Biochemist: A phenylalanine, with a methionine right beside it, marks the site we are looking at on Imm1, an immunity protein from Actinokineospora.

The target sequence is: MTLLAHYSPDDADGVVLATERDVDAFIERLHRDSLRYRARLLAQLYVEDDDSDTAPEIGLGIDHHQALLSYSGHGFDGIWVSTDGNGRPADEHELTFDFMGNLTEFPAHALLPLDRIRIALYDLLATNGQRPTTLDWAPLA

The starting minibinder, 67 residues long, is: MVKVFGYYILPKSVWIKAKDLDTGFRFSLQANAALTEEEAKALVKVVEKGNFEETKKVFKEVEELKR

Co-folded model of the target and the binder:
Amino acid sequence: MTLLAHYSPDDADGVVLATERDVDAFIERLHRDSLRYRARLLAQLYVEDDDSDTAPEIGLGIDHHQALLSYSGHGFDGIWVSTDGNGRPADEHELTFDFMGNLTEFPAHALLPLDRIRIALYDLLATNGQRPTTLDWAPLA
Amino acid sequence: MVKVFGYYILPKSVWIKAKDLDTGFRFSLQANAALTEEEAKALVKVVEKGNFEETKKVFKEVEELKR
């Protein structure tokens, strides 16, 4: 199965992710650009062959060696974000991620080690867009 | 034209999940402004008449008005 990923206007048609190697290359590219531009970047991912009204939408935000996922669709109500399982932000604030010039805010507690997010993206690819079970999820609000 | 699949009203923002019907480009964008349900519905109608780039512009305008 394949995912379609967007984060740069220079890739008008997006990037197709068909294998774990493609996921790794995309993460490395996003990470490199985030460091170059000194910005937290956000990519949006879709299942390439799923154009339904309930098709999942996955956000991938990157900040140095941490990343977050957001998920909507496939029967889940609202927008969900990755979490470390505690579910309780102490003095949490929003962090800003840049998607093609649109500034998107996510709670800081959504960030996890990048390796955890990479494994979740492998699961997403393997399941054709089902919400990864290798992470804990919390509603965005 | 844009097809809006959903919108989500959060305490300090509104998300719109949509597709640009001229290009097929699917997207989700956040307006960082606290909107009422009625304001969000009005925003959706404006978004539906535009495109991806116009949506980004409208969202910035809404953010400035609500600042």
């Amino acid at each position: 199965m394949t995912l379609l990923a967007h984060y740069s206007p220079d890739d008008a048609d997006g990037v197709v992710l068909a294998t774990e190697r493609d996921v790794d290359a995309f993460i490395e590219r996003l990470h490199r650009d985030s460091l170059r531009y000194r910005a937290r970047l956000l990519a949006q991912l879709y299942v390439e062959d799923d154009d339904s009204d309930t098709a999942p939408e996955i956000g991938l935000g990157i900040d140095h060696h941490q990343a977050l996922l957001s998920y909507s669709g496939h029967g889940f109500d609202g927008i969900w974000v990755s979490t470390d399982g505690n579910g309780r932000p102490a003095d949490e604030h929003e962090l800003t991620f840049d998607f093609m010039g649109n500034l998107t805010e996510f709670p800081a507690h959504a960030l996890l080690p990048l390796d955890r997010i990479r494994i979740a993206l492998y699961d997403l690819l393997a399941t054709n867009g089902q919400r990864p079970t290798t992470l804990d999820w919390a509603p965005l609000a | 034209m844009v097809k809006v699949f959903g919108y989500y009203i959060l305490p300090k923002s509104v998300w719109i999940k949509a597709k640009d019907l001229d290009t097929g480009f699917r997207f989700s964008l956040q307006a960082n402004a606290a909107l009422t349900e009625e304001e969000a519905k009005a925003l959706v109608k404006v978004v539906e008449k535009g495109n991806f780039e116009e949506t980004k512009k409208v969202f910035k305008e809404v953010e400035e008005l609500k600042r």

How do the two meet?

Structural biologist: Every structure and every verdict on binding here comes from computation, not experiment. The binder's third strand makes backbone hydrogen bonds with target Q44, Y46, E57 and N102, while its first two strands reach target I79 and its second helix meets target F99 and M100. Each mutant is compared with the reference, meaning the best design so far.

Biochemist: What does K60L do in that helix?

Structural biologist: Binder K60 only grazes target G101. The mutant comes out level in the prediction. Leucine finds no lasting contact, so there is probably little to gain or lose.

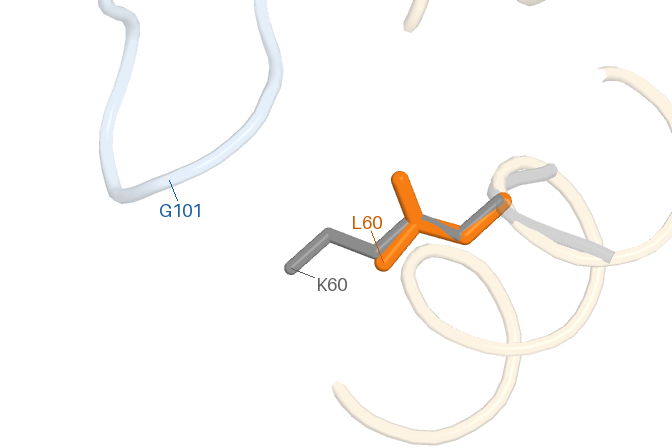
K60L is shown near target G101, with the old side chain gray, the new one orange and target residues blue. These views use one predicted model apiece and draw its polar contacts as dashes; a bond that most other predictions lack is treated as absent in the text.

Biochemist: And Q30Y, in the third strand?

Structural biologist: Binder Q30 lies against target T104 and hydrogen-bonds to N102 and the E105 backbone. The prediction is essentially unchanged. Tyrosine keeps the first two contacts and both touches and bonds to E105, but binder N32 loses its bond to the target L103 backbone, perhaps an even trade.

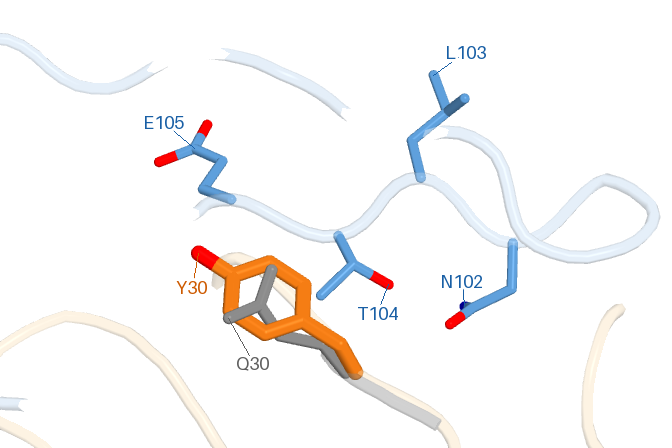
Q30Y is shown with target N102, L103, T104 and E105.

Biochemist: What about replacing two aromatics, with Y8Q/W15N?

Structural biologist: Binder Y8, in the first strand, rests on target G78 and I79, and W15, in the second, covers target I79, T104, F106 and L140. The pair ties with the reference. Glutamine bonds to the I79 backbone and asparagine still touches I79, while binder Q30 loses its bond to target E105. Neither ring seems indispensable.

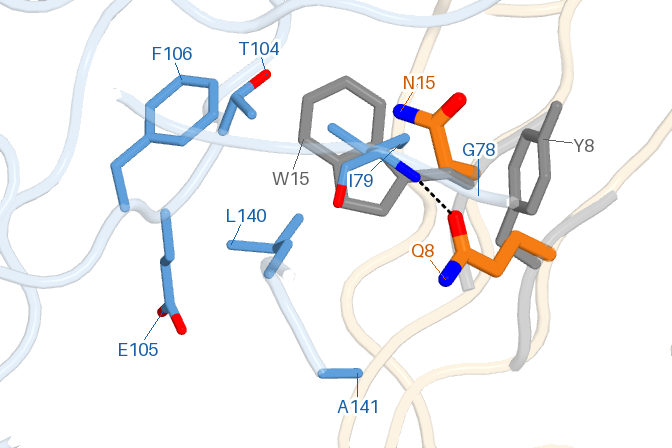
Y8Q/W15N is shown with target residues including G78, I79, T104, F106 and L140.

Biochemist: How does R26W fare?

Structural biologist: Binder R26, in the third strand, lies on target Y46, makes a backbone hydrogen bond to it, and bonds to the backbones of V47 and D50. This mutant comes out behind in the prediction. Tryptophan touches target Y46 and D51 but makes none of those bonds, and binder K17 loses its bond to target S72. A ring apparently cannot replace arginine's polar contacts beside this acidic loop.

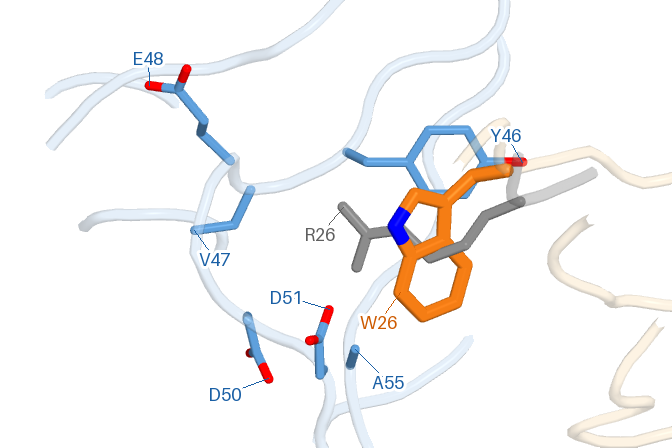
R26W is shown with target Y46, V47, E48, D50, D51 and A55.

Biochemist: And the opposite swap elsewhere, W15R?

Structural biologist: That removes the binder's tryptophan from target I79, T104, F106 and L140. The mutant comes out ahead in the prediction and becomes the reference. Arginine stays against I79 and F106 and bonds to the target E105 backbone, although binder Q30 gives up its own bond there and binder S28 loses its backbone bond to target E57. A long stem with a charged tip may suit this partly hydrophobic patch on an acidic protein.

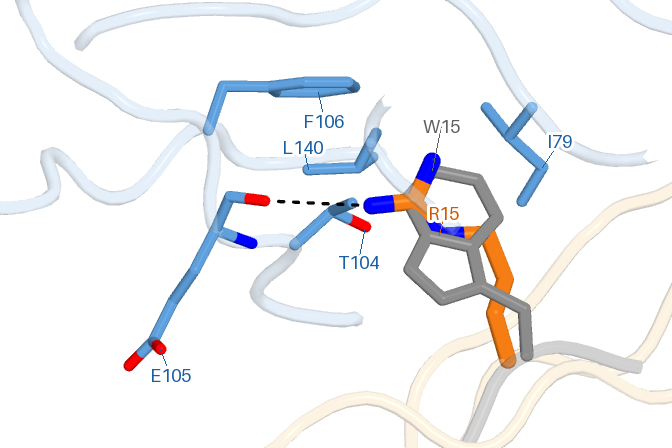
W15R is shown with target I79, T104, E105, F106 and L140.

Biochemist: With R15 carried forward, what does P11S do?

Structural biologist: P11 sits in a binder loop with no stable target contact. The mutation makes no appreciable difference to the prediction, and serine finds no partner in this model either.

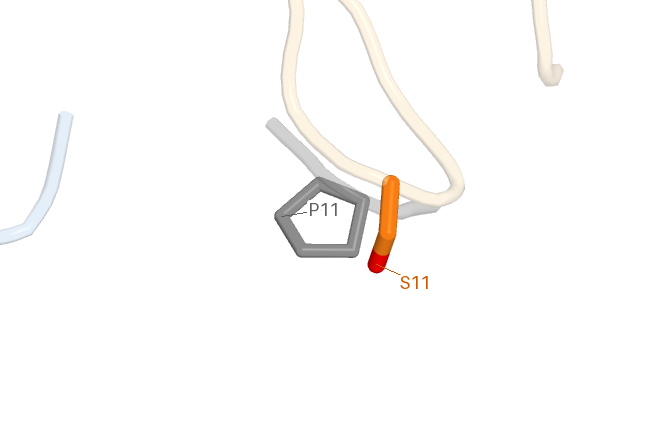
P11S is shown with no target residue close enough to draw.

Biochemist: What happens with F27L?

Structural biologist: Binder F27, in the third strand, makes a backbone hydrogen bond to target Y46. The prediction puts this mutant far behind. Leucine touches target F99, and binder R26 gains a salt bridge to target E57, but the Y46 bond goes. So do polar links from binder K3, R15 and S28 to target D53, E105 and E57, respectively. Such scattered losses suggest that the ring helps seat the whole sheet.

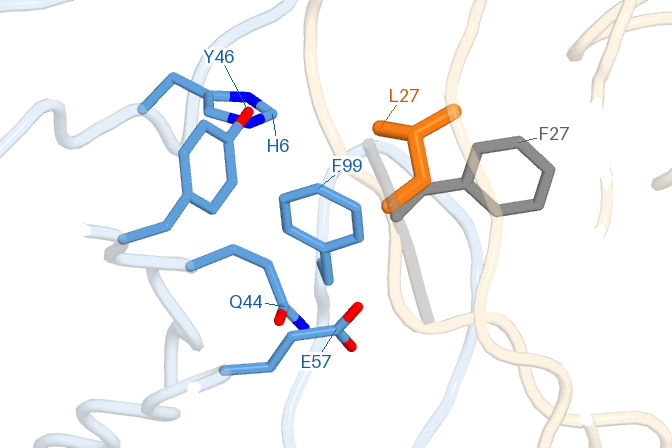
F27L is shown with target H6, Q44, Y46, E57 and F99.

Biochemist: And adding a hydroxyl, with F25Y?

Structural biologist: Binder F25, on the same strand, sits against target H6 and M100. Tyrosine comes out behind the reference. It keeps only the H6 contact, and the longer ring may fit awkwardly, with no new hydrogen bond to compensate.

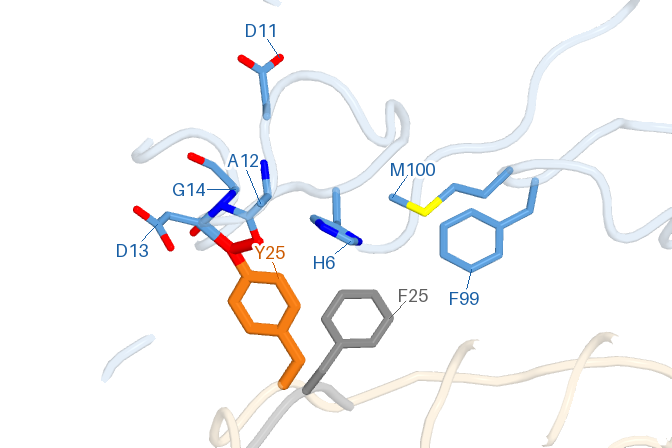
F25Y is shown with target residues including H6, A12, F99 and M100.

Biochemist: What of the combination P11S/N51D?

Structural biologist: Both are binder loop residues without a lasting target contact. Together the mutations come out ahead in the prediction, so the reference now carries P11S/W15R/N51D. Binder S11 hydrogen-bonds to the backbone of A141, the target's last residue, while the new aspartate has no partner. Binder R15 gains a salt bridge to target E57, F27 settles on target F99, and Q30 recovers its bond to target E105. Binder K3 and F5 leave target D53, and L10 leaves target A141.

Since P11S alone is neutral, N51D appears to matter, at least alongside serine. Its effect would be indirect, and the contacts do not show how it works.

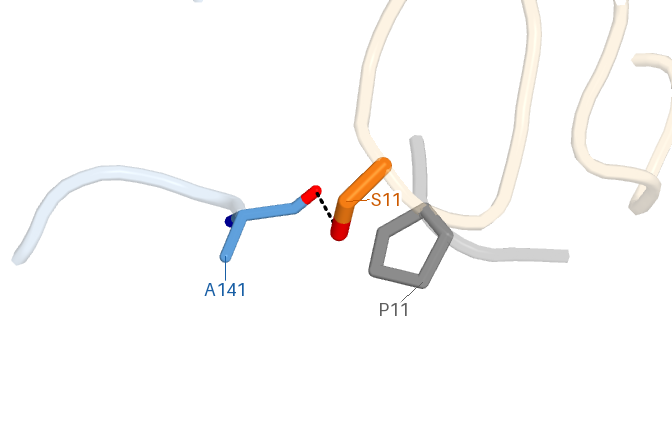
P11S is shown with target A141.

Biochemist: How about K49S/L65E?

Structural biologist: K49 is in the binder's first helix and L65 in its second, and neither holds on to the target. The predicted result is a draw. The replacements make no stable contact either. Elsewhere, binder L10 and K12 gain packing while S11 and K56 each lose a hydrogen bond, shifts that may cancel.

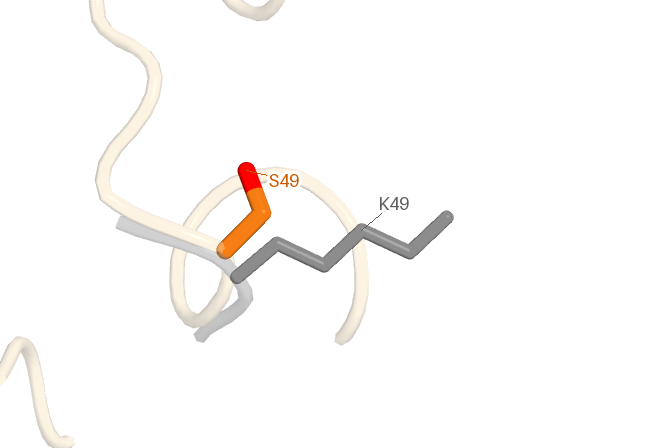
K49S is shown with no target residue near enough to include.

Biochemist: What does L10T/F59L give?

Structural biologist: Binder L10, in a loop, leans on target L140, and F59, in the second helix, just brushes target N102. This pair comes out behind in the prediction. Threonine touches target L140 and A141, and L59 still only brushes N102. Binder F52 gains contact with target F99, and K56 moves from target G101 to N102. This mutant alone cannot tell us which mutation is responsible.

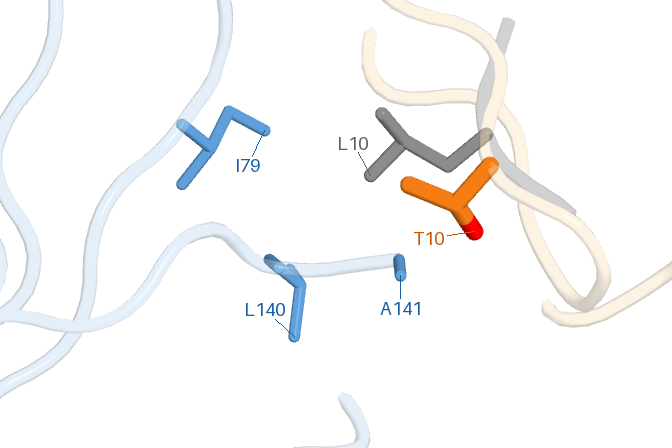
L10T, from the double mutant, is shown with target I79, L140 and A141.

Biochemist: Then L10T by itself?

Structural biologist: Changing only the leucine beside target L140 leaves the design level with the reference. Threonine again touches L140 and A141. That points to F59L as the cost in the pair, possibly because the ring supports the binder's own fold.

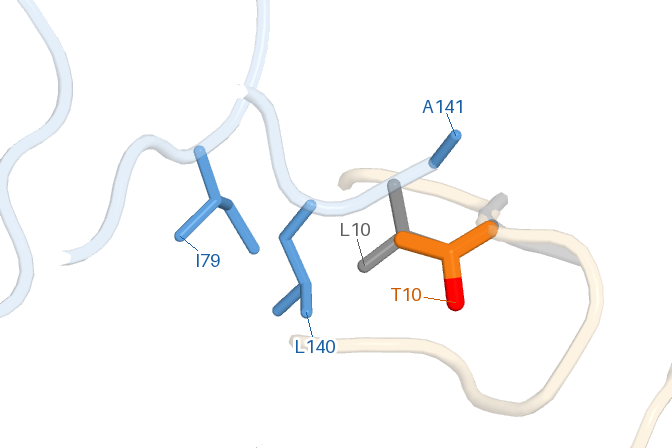
L10T alone is shown with target I79, L140 and A141.

Biochemist: Back in the third strand, what about L29F?

Structural biologist: Binder L29 nestles against target F99 and N102. In the prediction, phenylalanine comes out behind. It touches the same residues, but binder N32 loses a bond to the target E105 backbone, while binder F5 and K17 pick up contacts. The extra bulk may nudge the binder into a less favorable position.

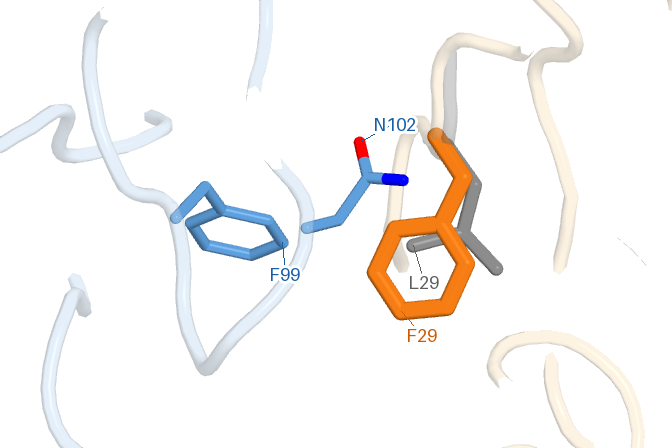
L29F is shown with target F99 and N102.

Biochemist: And V46F, in the binder's first helix?

Structural biologist: That valine has no persistent contact with the target. The mutant comes out behind. Phenylalanine has none either, yet binder R26, F27 and Q30 lose contacts with target D51, F99 and E105, as K3, F5 and L10 regain theirs. A larger side chain might disturb the binder's internal packing and shift its third strand.

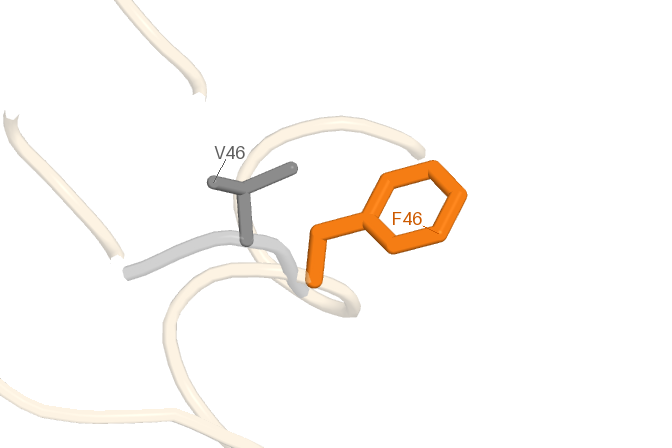
Binder V46F is shown with no target residue within drawing range.

Biochemist: Where does L10K/L29A land?

Structural biologist: Binder L10 touches target L140, and L29 touches target F99 and N102. Replacing both leaves the design far behind in the prediction. Lysine bonds to the L140 backbone and touches target A141. Alanine loses F99 and hardly reaches N102, which binder K56 now contacts. A gap over F99 is a plausible cause, though neither mutation is seen alone.

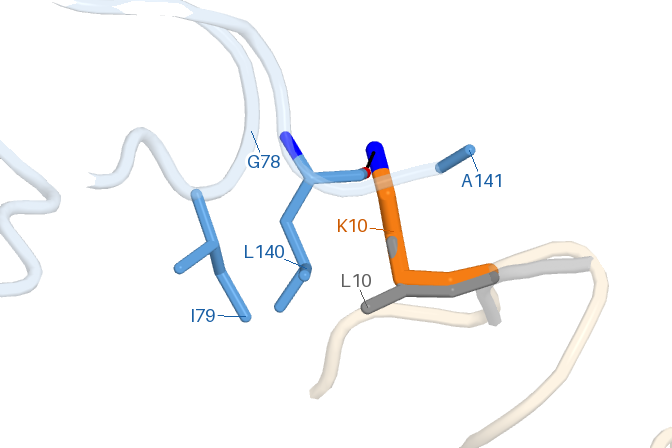
L10K is shown with target G78, I79, L140 and A141.

Biochemist: What does Y8R do in the first strand?

Structural biologist: In the current reference, binder Y8 covers target S72, G78 and I79. Arginine comes out behind in the prediction. It keeps G78 and I79 and adds a salt bridge to target D77, but loses S72. The earlier double mutant tolerates neutral glutamine here, so the trouble may be the cost of partly burying a charge, which a salt bridge need not repay.

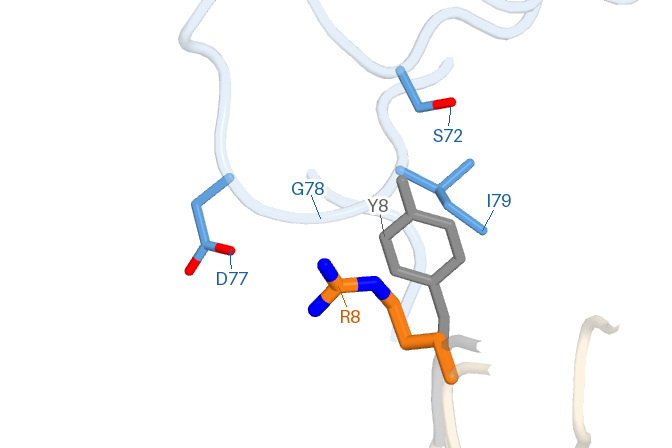
Y8R is shown with target S72, D77, G78 and I79.

Biochemist: And F25N?

Structural biologist: This takes the binder's ring away from target H6 and M100. The mutant comes out about even with the reference. Asparagine keeps H6 and bonds to the backbone of target A12, which may offset losing M100. Tyrosine loses the same contact without any such return.

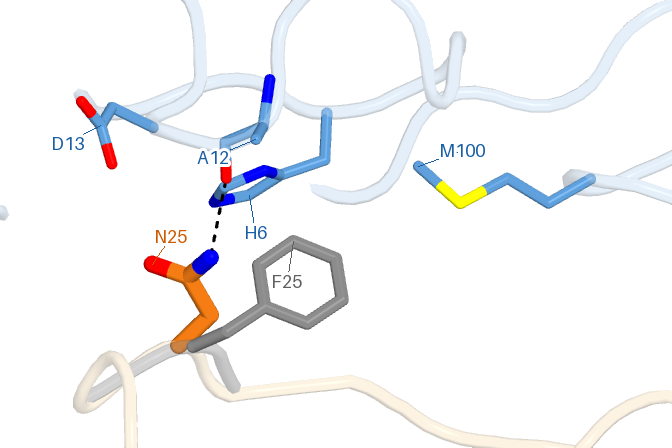
F25N is shown with target H6, A12, D13 and M100.

Biochemist: Which design is best overall?

Structural biologist: It is P11S/W15R/N51D, which comes out far ahead of the start in the prediction and has a confidently modelled interface.

Its sequence is: MVKVFGYYILSKSVRIKAKDLDTGFRFSLQANAALTEEEAKALVKVVEKGDFEETKKVFKEVEELKR

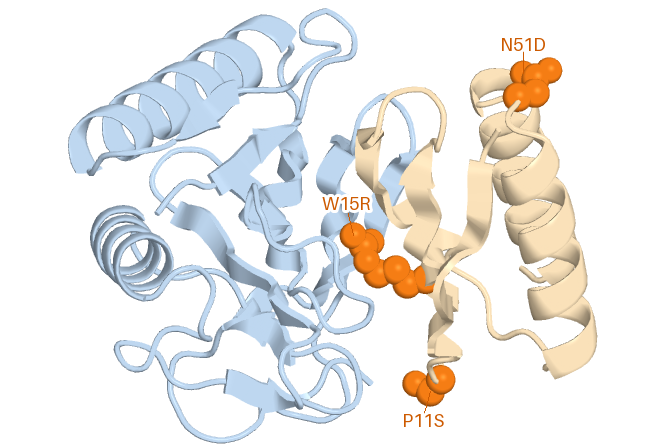
The final complex is shown with the target pale blue, the binder pale orange and the side chains of P11S/W15R/N51D as orange spheres.

Biochemist: So what does this target want from a binder?

Structural biologist: The predictions favor an interface built on the binder's third strand, whose backbone bonds to target Y46, Q44 and N102. Along it, they prefer arginine at 26 for the target's acidic loop, and phenylalanine at 27 and leucine at 29 against target F99. Binder S28, Q30 and N32 add hydrogen bonds, K19 pairs with target D51, and F52 and K56 meet target M100.

They also favor arginine at binder position 15, spanning target I79 and E57, and serine at 11 together with aspartate at 51. There is room for threonine at 10, asparagine at 25 and tyrosine at 30.

The binder substitutions they disfavor are tryptophan at 26, leucine at 27, phenylalanine at 29, tyrosine at 25, arginine at 8 and the pair L10K/L29A. Binder V46 and probably F59 are also best kept, since even residues with little or no target contact can affect predicted binding.